Redesigning a nanobody against phosphoribosyl-ATP pyrophosphatase

How does a protein grip a surface where small hydrophobic patches lie among acidic side chains? It has to cover the nonpolar atoms while leaving the carboxylates either water or a hydrogen-bonding partner. That was the problem at this largely helical site on phosphoribosyl-ATP pyrophosphatase from Cutibacterium acnes.

The target sequence: MSKTFEELFAELAIKSQTRPAGSGTVEELDRGVHAIGKKIVEEASEVWMAAEHEGNERLAEEICQEIYHLQVMMIKQGLSLDDVYKHL

The starting nanobody: QVQLVESGGGPVEAGGSLRLSCAASGRTSDILAIAWFRQAPGKEREFLSVLGWSSDSTSIADSVKGRFTMSRDPAKITVYLQMNGLKPEDTAVYYCAAFTKSLLFAPRFSLDNLDWGQGTQVTVSS

Structure prediction before any mutation:
Amino acid sequence: MSKTFEELFAELAIKSQTRPAGSGTVEELDRGVHAIGKKIVEEASEVWMAAEHEGNERLAEEICQEIYHLQVMMIKQGLSLDDVYKHL
Amino acid sequence: QVQLVESGGGPVEAGGSLRLSCAASGRTSDILAIAWFRQAPGKEREFLSVLGWSSDSTSIADSVKGRFTMSRDPAKITVYLQMNGLKPEDTAVYYCAAFTKSLLFAPRFSLDNLDWGQGTQVTVSS
């Protein structure tokens, strides 16, 4: 019942263009690359601490948050998913 | 290419309800998400809701949350927008649009890149 990675990207892409009022994604995009980058680094540390100390349910939540902020950066910089996937 | 046809629009009294349908055809296996929008005269297109094609997960714009819901018939390639408590300010042309998998490969997304239906008019009288 959960969004896939690709479905999340589609939703964030649409929101970046339509800019609905109260959107946390739009607020983060408007703060720019530096602020988005700080969130990415913060979530990376939360993933690590969850893996070390907090159990797999919490770890999965933090990984999901990391994925979200990585996608916000992709949208901010105009990357497609393919721009990223081709390096896998 | 995905083709979308909206239906179910029309005149309705304030406070009333309508259910819009969006029937998909063509390369429907390429659909990643379907979204509803509306456009009132002289205004820009407004996002209303989006449904993930694989997950059936939905997201609703705050402006219509609690009044509008989006759903899908799992046996068919039709999505719905249920609109309750309609107000004159809901008067607009309502569009569905498909975000296809091909857009994952395109840099710099634009709303014009979606596969748009032709729209259905909703007119809410006071």
């Amino acid at each position: 019942m959960s969004k896939t990675f690709e479905e999340l990207f589609a939703e964030l892409a649409i929101k970046s263009q339509t800019r609905p009022a109260g959107s946390g994604t739009v607020e983060e995009l408007d703060r720019g690359v530096h602020a988005i980058g700080k969130k990415i680094v913060e979530e990376a540390s939360e993933v690590w601490m969850a893996a070390e100390h907090e159990g797999n349910e919490r770890l999965a939540e933090e990984i999901c948050q990391e994925i979200y902020h990585l996608q916000v950066m992709m949208i901010k910089q105009g990357l497609s998913l393919d721009d990223v996937y081709k390096h896998l | 290419q995905v083709q979308l046809v909206e239906s179910g629009g029309g005149p309705v009294e304030a406070g009333g309800s309508l259910r819009l349908s969006c029937a998909a055809s063509g390369r429907t296996s390429d659909i990643l998400a379907i979204a509803w929008f509306r456009q009132a005269p002289g205004k820009e297109r407004e996002f209303l809701s989006v449904l993930g094609w694989s997950s059936d997960s939905t997201s609703i714009a705050d402006s219509v949350k609690g009044r509008f819901t989006m759903s899908r018939d799992p046996a068919k390639i039709t999505v719905y927008l249920q609109m309750n408590g309609l107000k004159p300010e809901d008067t607009a042309v309502y569009y569905c649009a498909a975000f296809t998998k091909s857009l994952l490969f395109a840099p710099r997304f634009s709303l014009d890149n979606l596969d748009w239906g032709q729209g259905t008019q909703v007119t809410v009288s006071s």

Residues are numbered sequentially along each chain, without an antibody numbering scheme. All structures and outcomes here were computed, and none was confirmed by experiment.

In the starting model, the nanobody's CDR2 faced target E7 and E11, while CDR3 covered the helix from A10 to T18 and reached the stretch from G78 to D82. Every substitution was made in the nanobody, and each variant was compared with the template, the best design up to that point.

1. The first variant was S54D/S55Y/A106N/F109W. In CDR2, S54 and S55 hydrogen-bonded to target E7; in CDR3, A106 grazed target S80 and F109 lay against A13, I14 and Q17. The combination was expected to reduce affinity. The pose shifted, leaving D54, Y55 and N106 without steady partners, although W109 still covered the same patch. Losing the bonds to E7 was a plausible cause, but no substitution was tested alone.

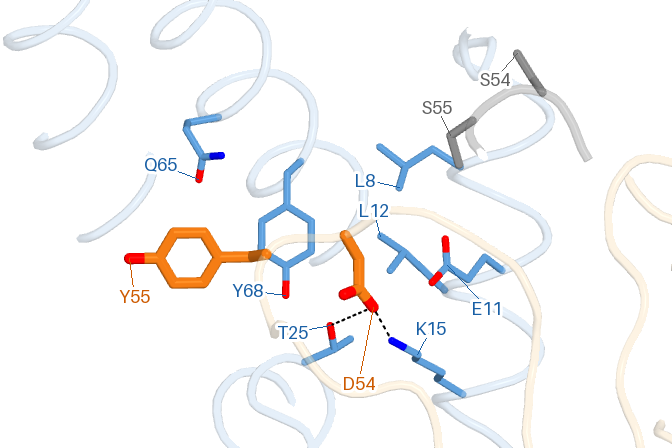
S55Y and S54D near target E11 and K15, with the old binder laid onto the new pose; in close-ups, old side chains are gray, new ones orange and target residues blue. In every panel, a dashed line is a polar contact in that particular model; only those that persist from model to model count as bonds in the text.

2. V50H/S54Y/S55Y/L104N changed the same serines, along with CDR2's V50, which touched target E11, and CDR3's L104. That leucine rested on target E6 and L81, and its backbone bonded to S80, L81 and D82. Affinity was expected to fall sharply. No reliable pose emerged, so one could only suspect that disturbing CDR2 and CDR3 together had removed too much support.

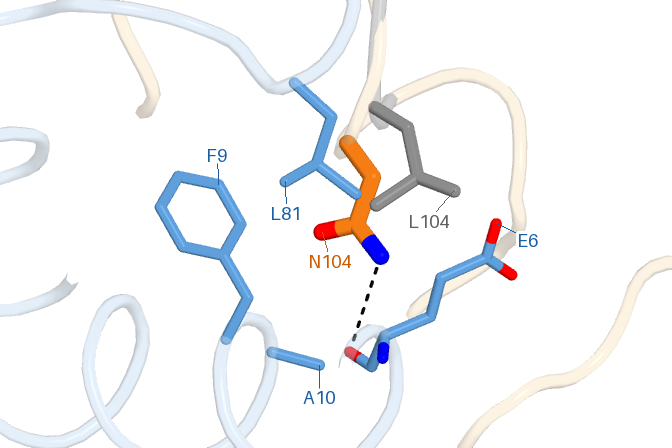
L104N with target E6, F9, A10 and L81.

3. V50H/S59W altered two CDR2 residues facing target E11, the valine packing against it and the serine hydrogen-bonding to it. This pair was expected to reduce affinity. H50 still touched E11, but W59 gave up the hydrogen bond and lay on target K15 and P20. Farther away, nanobody L104 lost its backbone bonds to target S80 and D82, so the added bulk may have unsettled the fit.

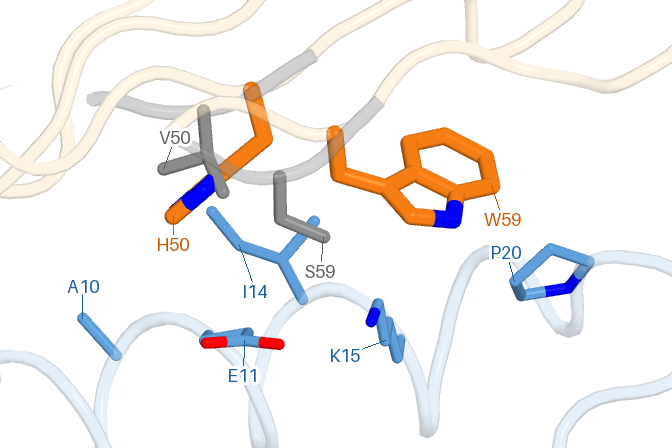
S59W and V50H with target E11, I14, K15 and P20.

4. A106V enlarged the CDR3 alanine that only brushed target S80. The substitution was expected to enhance affinity, and it entered the template. Valine touched S80 just as lightly, so the contacts did not explain the gain. Its branched side chain may have restricted the loop's motion.

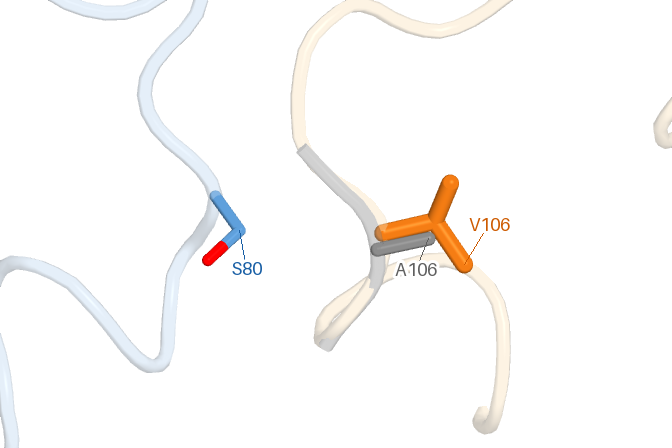
A106V beside target S80.

5. Next came S55L/L111M. In this template, S55 touched target M1 and hydrogen-bonded to E7, while CDR3's L111 rested on target Q17 and T18. A large loss of affinity was expected, and the complex could not be modelled with confidence. Leucine has no hydroxyl to offer a carboxylate, and methionine is more flexible than the leucine it replaced; either could have mattered.

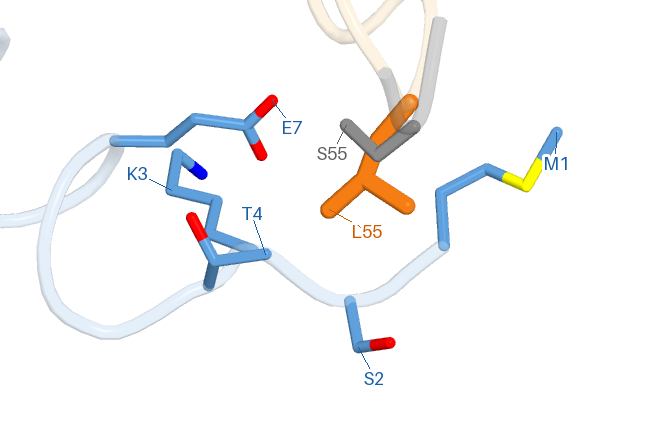
S55L with target M1, S2, K3, T4 and E7.

6. F109N replaced the CDR3 ring that covered target A13, I14 and Q17. On its own, this was expected to reduce affinity greatly. Asparagine only skimmed target A13, Q17 and I75, and nanobody L104 and F105 lost contacts too. A small polar amide probably could not cover that patch, and the effect seemed to spread along the loop.

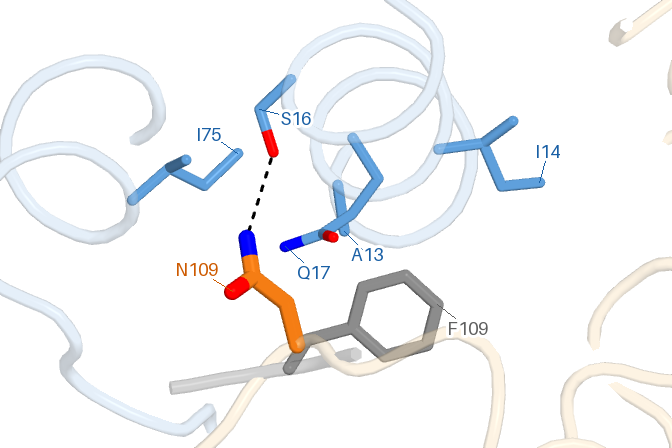
F109N with target A13, I14, Q17 and I75.

7. G52E put an acidic side chain on a CDR2 glycine that had barely reached target E7. The prediction was for enhanced affinity, and E52 was carried forward. The glutamate itself only grazed target E11, but the pose shifted: nanobody V50 gained target T18 and F99 gained Q17 and T18, while L32 and F37 lost contacts. An acid among acids offered no obvious attraction, so the benefit may have come from the repositioning.

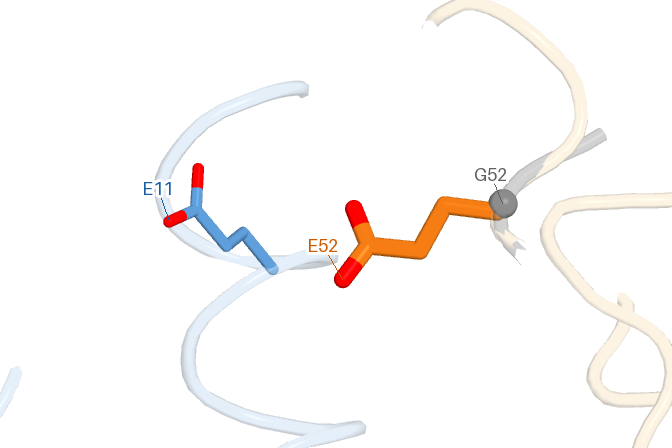
G52E near target E11, with the old binder laid onto the new pose.

8. D56G/F105K combined a CDR2 position that had no steady contact with a CDR3 ring lying on target L81 and D82. Together they were expected to reduce affinity substantially. G56 made no lasting contact either, K105 touched only D82, and nanobody P107 came away from target S80. Lost packing on L81 may have contributed, as may the extra flexibility of glycine.

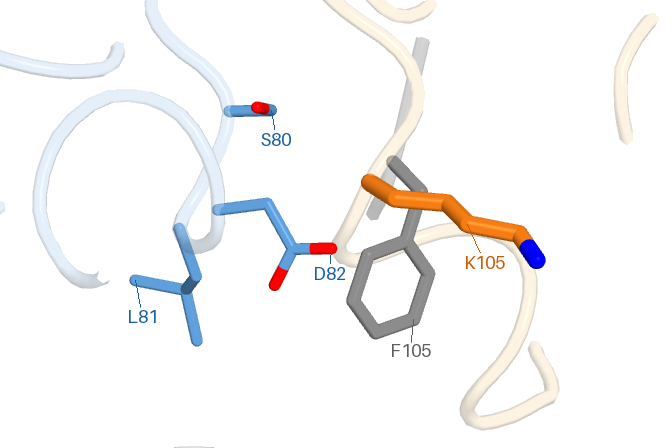
F105K with target S80, L81 and D82.

9. F105R changed that same ring on target L81 and D82, this time alone. Affinity was expected to decline. Arginine touched D82 without forming a salt bridge, and both the L81 contact and nanobody P107's contact with S80 disappeared. In this template, a positive charge apparently did not repay the loss of aromatic packing.

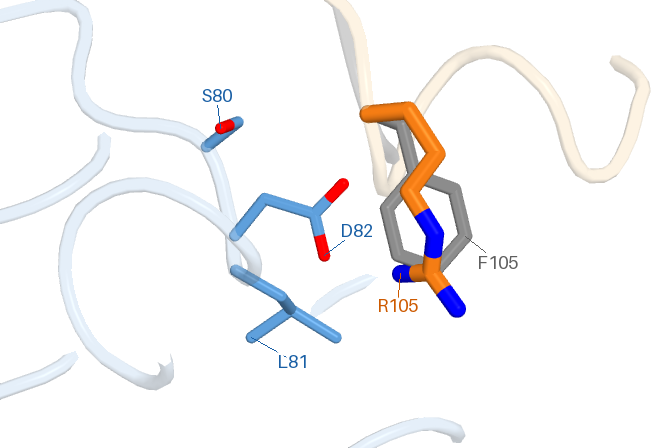
F105R with target S80, L81 and D82.

10. L111F introduced a ring where the CDR3 leucine now made only light contact with target Q17. It was expected to reduce affinity. F111 packed against Q17 and bonded to it through its backbone, yet nanobody F99 lost target T18. The larger residue may have improved its own contacts at the expense of the surrounding fit.

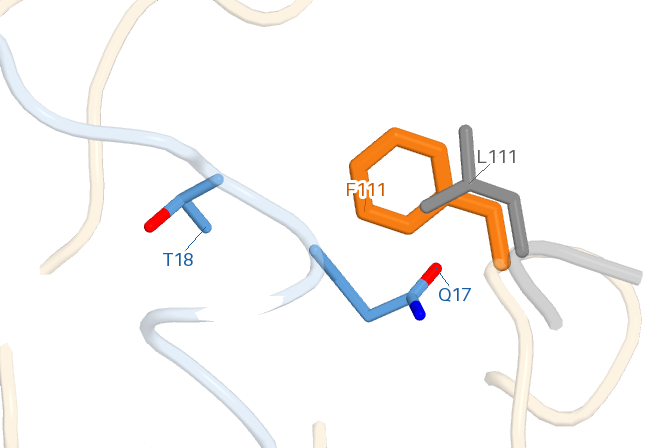
L111F with target Q17 and T18.

11. P107R/R108S altered adjacent CDR3 residues. The proline rested on target S80, and the arginine packed on G78 and bonded to the backbones of Q77 and G78. Lower affinity was expected. R107 formed a salt bridge with target D83 but also approached the like charge of K86, while S108 kept only the backbone bond to G78. The new ion pair may have been outweighed by repulsion, lost contacts or the loss of proline's rigidity.

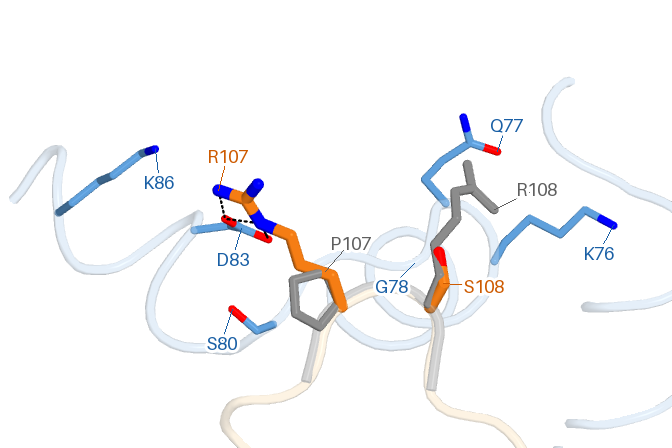
P107R and R108S with target Q77, G78, S80, D83 and K86.

12. V50L/D56G/L104Y/F105K joined the pair from variant 8 to two further substitutions. Beforehand, V50 touched target T18, D56 had no steady partner, L104 lay on target F9, A10 and L81, and F105 lay on L81 and D82. The set was expected to enhance affinity and became the template. In a shifted pose, L50 met target E11, while Y104 packed on E6 and L81 and made backbone bonds to S80, L81 and D82. G56 remained free, and K105 only brushed S80 and D82. Since D56G/F105K had fared badly before, V50L, L104Y or both probably changed the setting in which that pair acted.

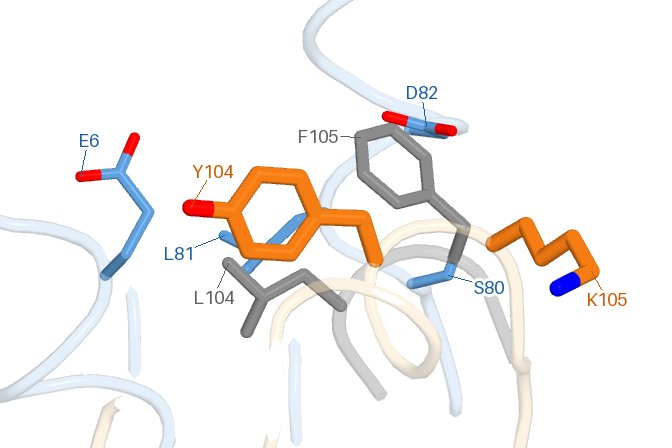
L104Y and F105K with target E6, S80, L81 and D82, with the old binder laid onto the new pose.

13. L111I exchanged the leucine, now back on target Q17 and T18, for its isomer. The change was expected to reduce affinity. Isoleucine kept Q17 but lost T18, although nanobody F99 gained target F9. Branching closer to the backbone probably suited this spot less well, even at the same size and similar hydrophobicity.

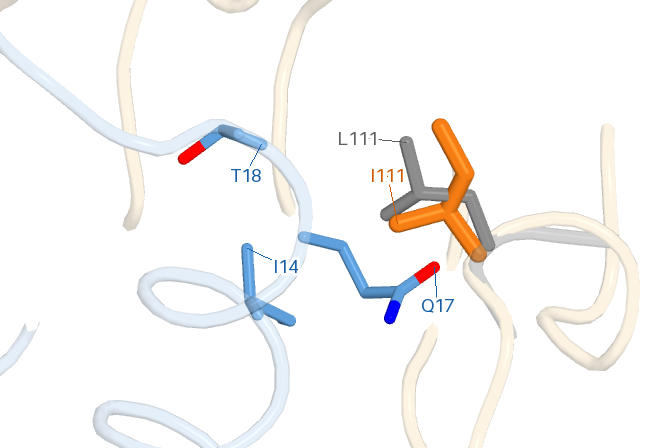
L111I with target I14, Q17 and T18.

14. F99Y added a hydroxyl to the CDR3 ring that sat on target A10 and I14. A steep drop in affinity was expected, and no trustworthy pose was found. The hydroxyl may have lacked room, or a hydrogen-bonding partner, against this nonpolar surface.

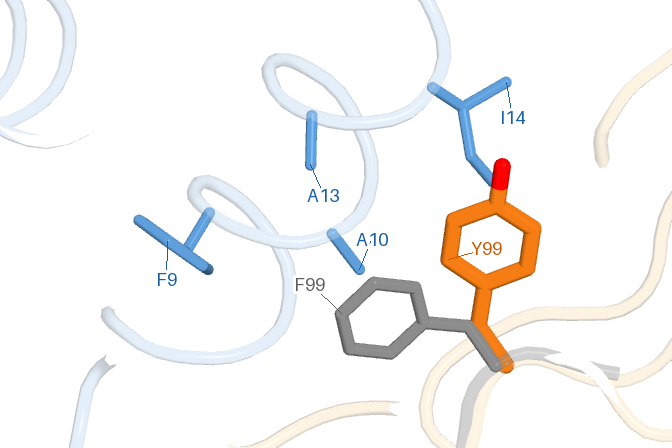
F99Y with target F9, A10, A13 and I14, with the variant laid onto the earlier design's pose.

15. E52F/S54R returned to CDR2. By now, E52 formed a salt bridge with target K3 but sat close to the like charges of E7 and E11, while S54 hydrogen-bonded to E7 and the backbone of S2. This pair was expected to enhance affinity, and both substitutions were kept. F52 packed on target K3, E7 and E11; R54 retained the S2 bond, touched T4 and formed a salt bridge with E7. Removing an acid and adding a base plausibly suited this acidic surface, though their separate shares were unknown.

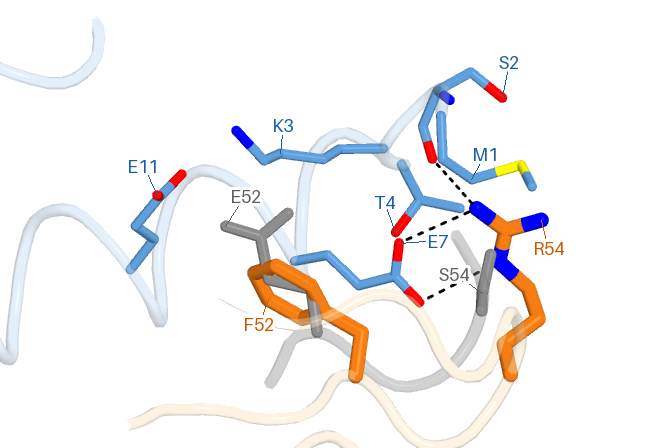
E52F and S54R with target S2, K3, T4, E7 and E11.

16. F99L/R108D/F109L/S110A lay entirely within CDR3. F99 covered target A10 and I14, R108 held G78, F109 covered A13, I14 and Q17, and S110 grazed Q17. Affinity was expected to be far lower, and the modelled pose was unreliable. Removing both rings from around I14 was a likely cause, consistent with variants 6 and 14, but the charge reversal or the lost serine could also have contributed.

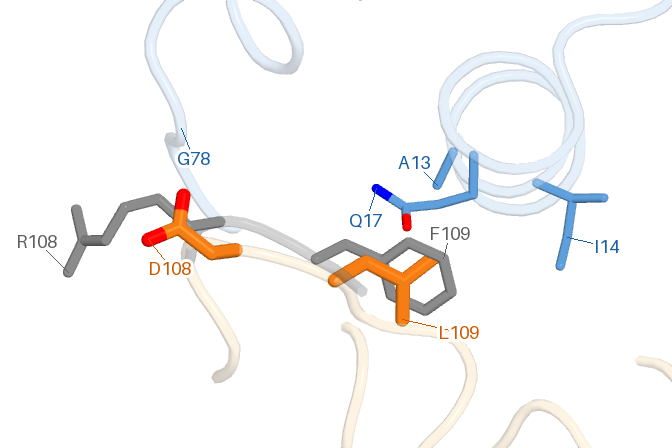
F109L and R108D with target A13, I14, Q17 and G78.

The best design overall was variant 15, which differed from the start by V50L/G52F/S54R/D56G/L104Y/F105K/A106V. Its interface was modelled with confidence, and its affinity was expected to be greatly enhanced over that of the starting nanobody.

Its sequence: QVQLVESGGGPVEAGGSLRLSCAASGRTSDILAIAWFRQAPGKEREFLSLLFWRSGSTSIADSVKGRFTMSRDPAKITVYLQMNGLKPEDTAVYYCAAFTKSLYKVPRFSLDNLDWGQGTQVTVSS

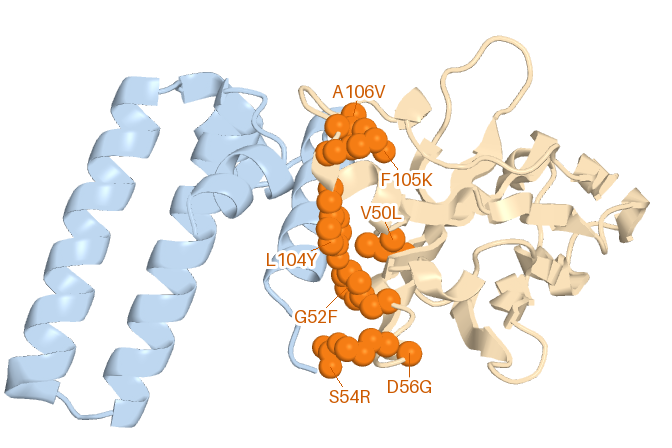
The whole final complex, with the target pale blue, the nanobody pale orange and side chains that differ from the start as orange spheres.

So what did this target want from a binder? The predictions favored phenylalanines at nanobody positions 99 and 109, covering target A10, A13, I14 and Q17, with leucine at 111 against Q17 and T18 and framework F37 and F47 alongside. They argued against a hydroxyl on ring 99, a small polar residue at 109, and isoleucine or phenylalanine at 111.

Along target G78 to D82, the favored design made backbone hydrogen bonds through nanobody Y104 and R108, with valine at 106 and proline retained at 107. A base at 105 was best avoided in the earlier setting, and lysine succeeded only in the company of L50 and Y104.

Facing target E7 and E11, the predictions favored an aromatic residue at nanobody position 52 paired with arginine at 54. Serines at 55 and 59 were the safer choice, although bulkier replacements were tried only in combinations. Throughout, a new contact or salt bridge did not guarantee a predicted gain, and the favored designs were those that also preserved the hydrophobic packing on the target's helix.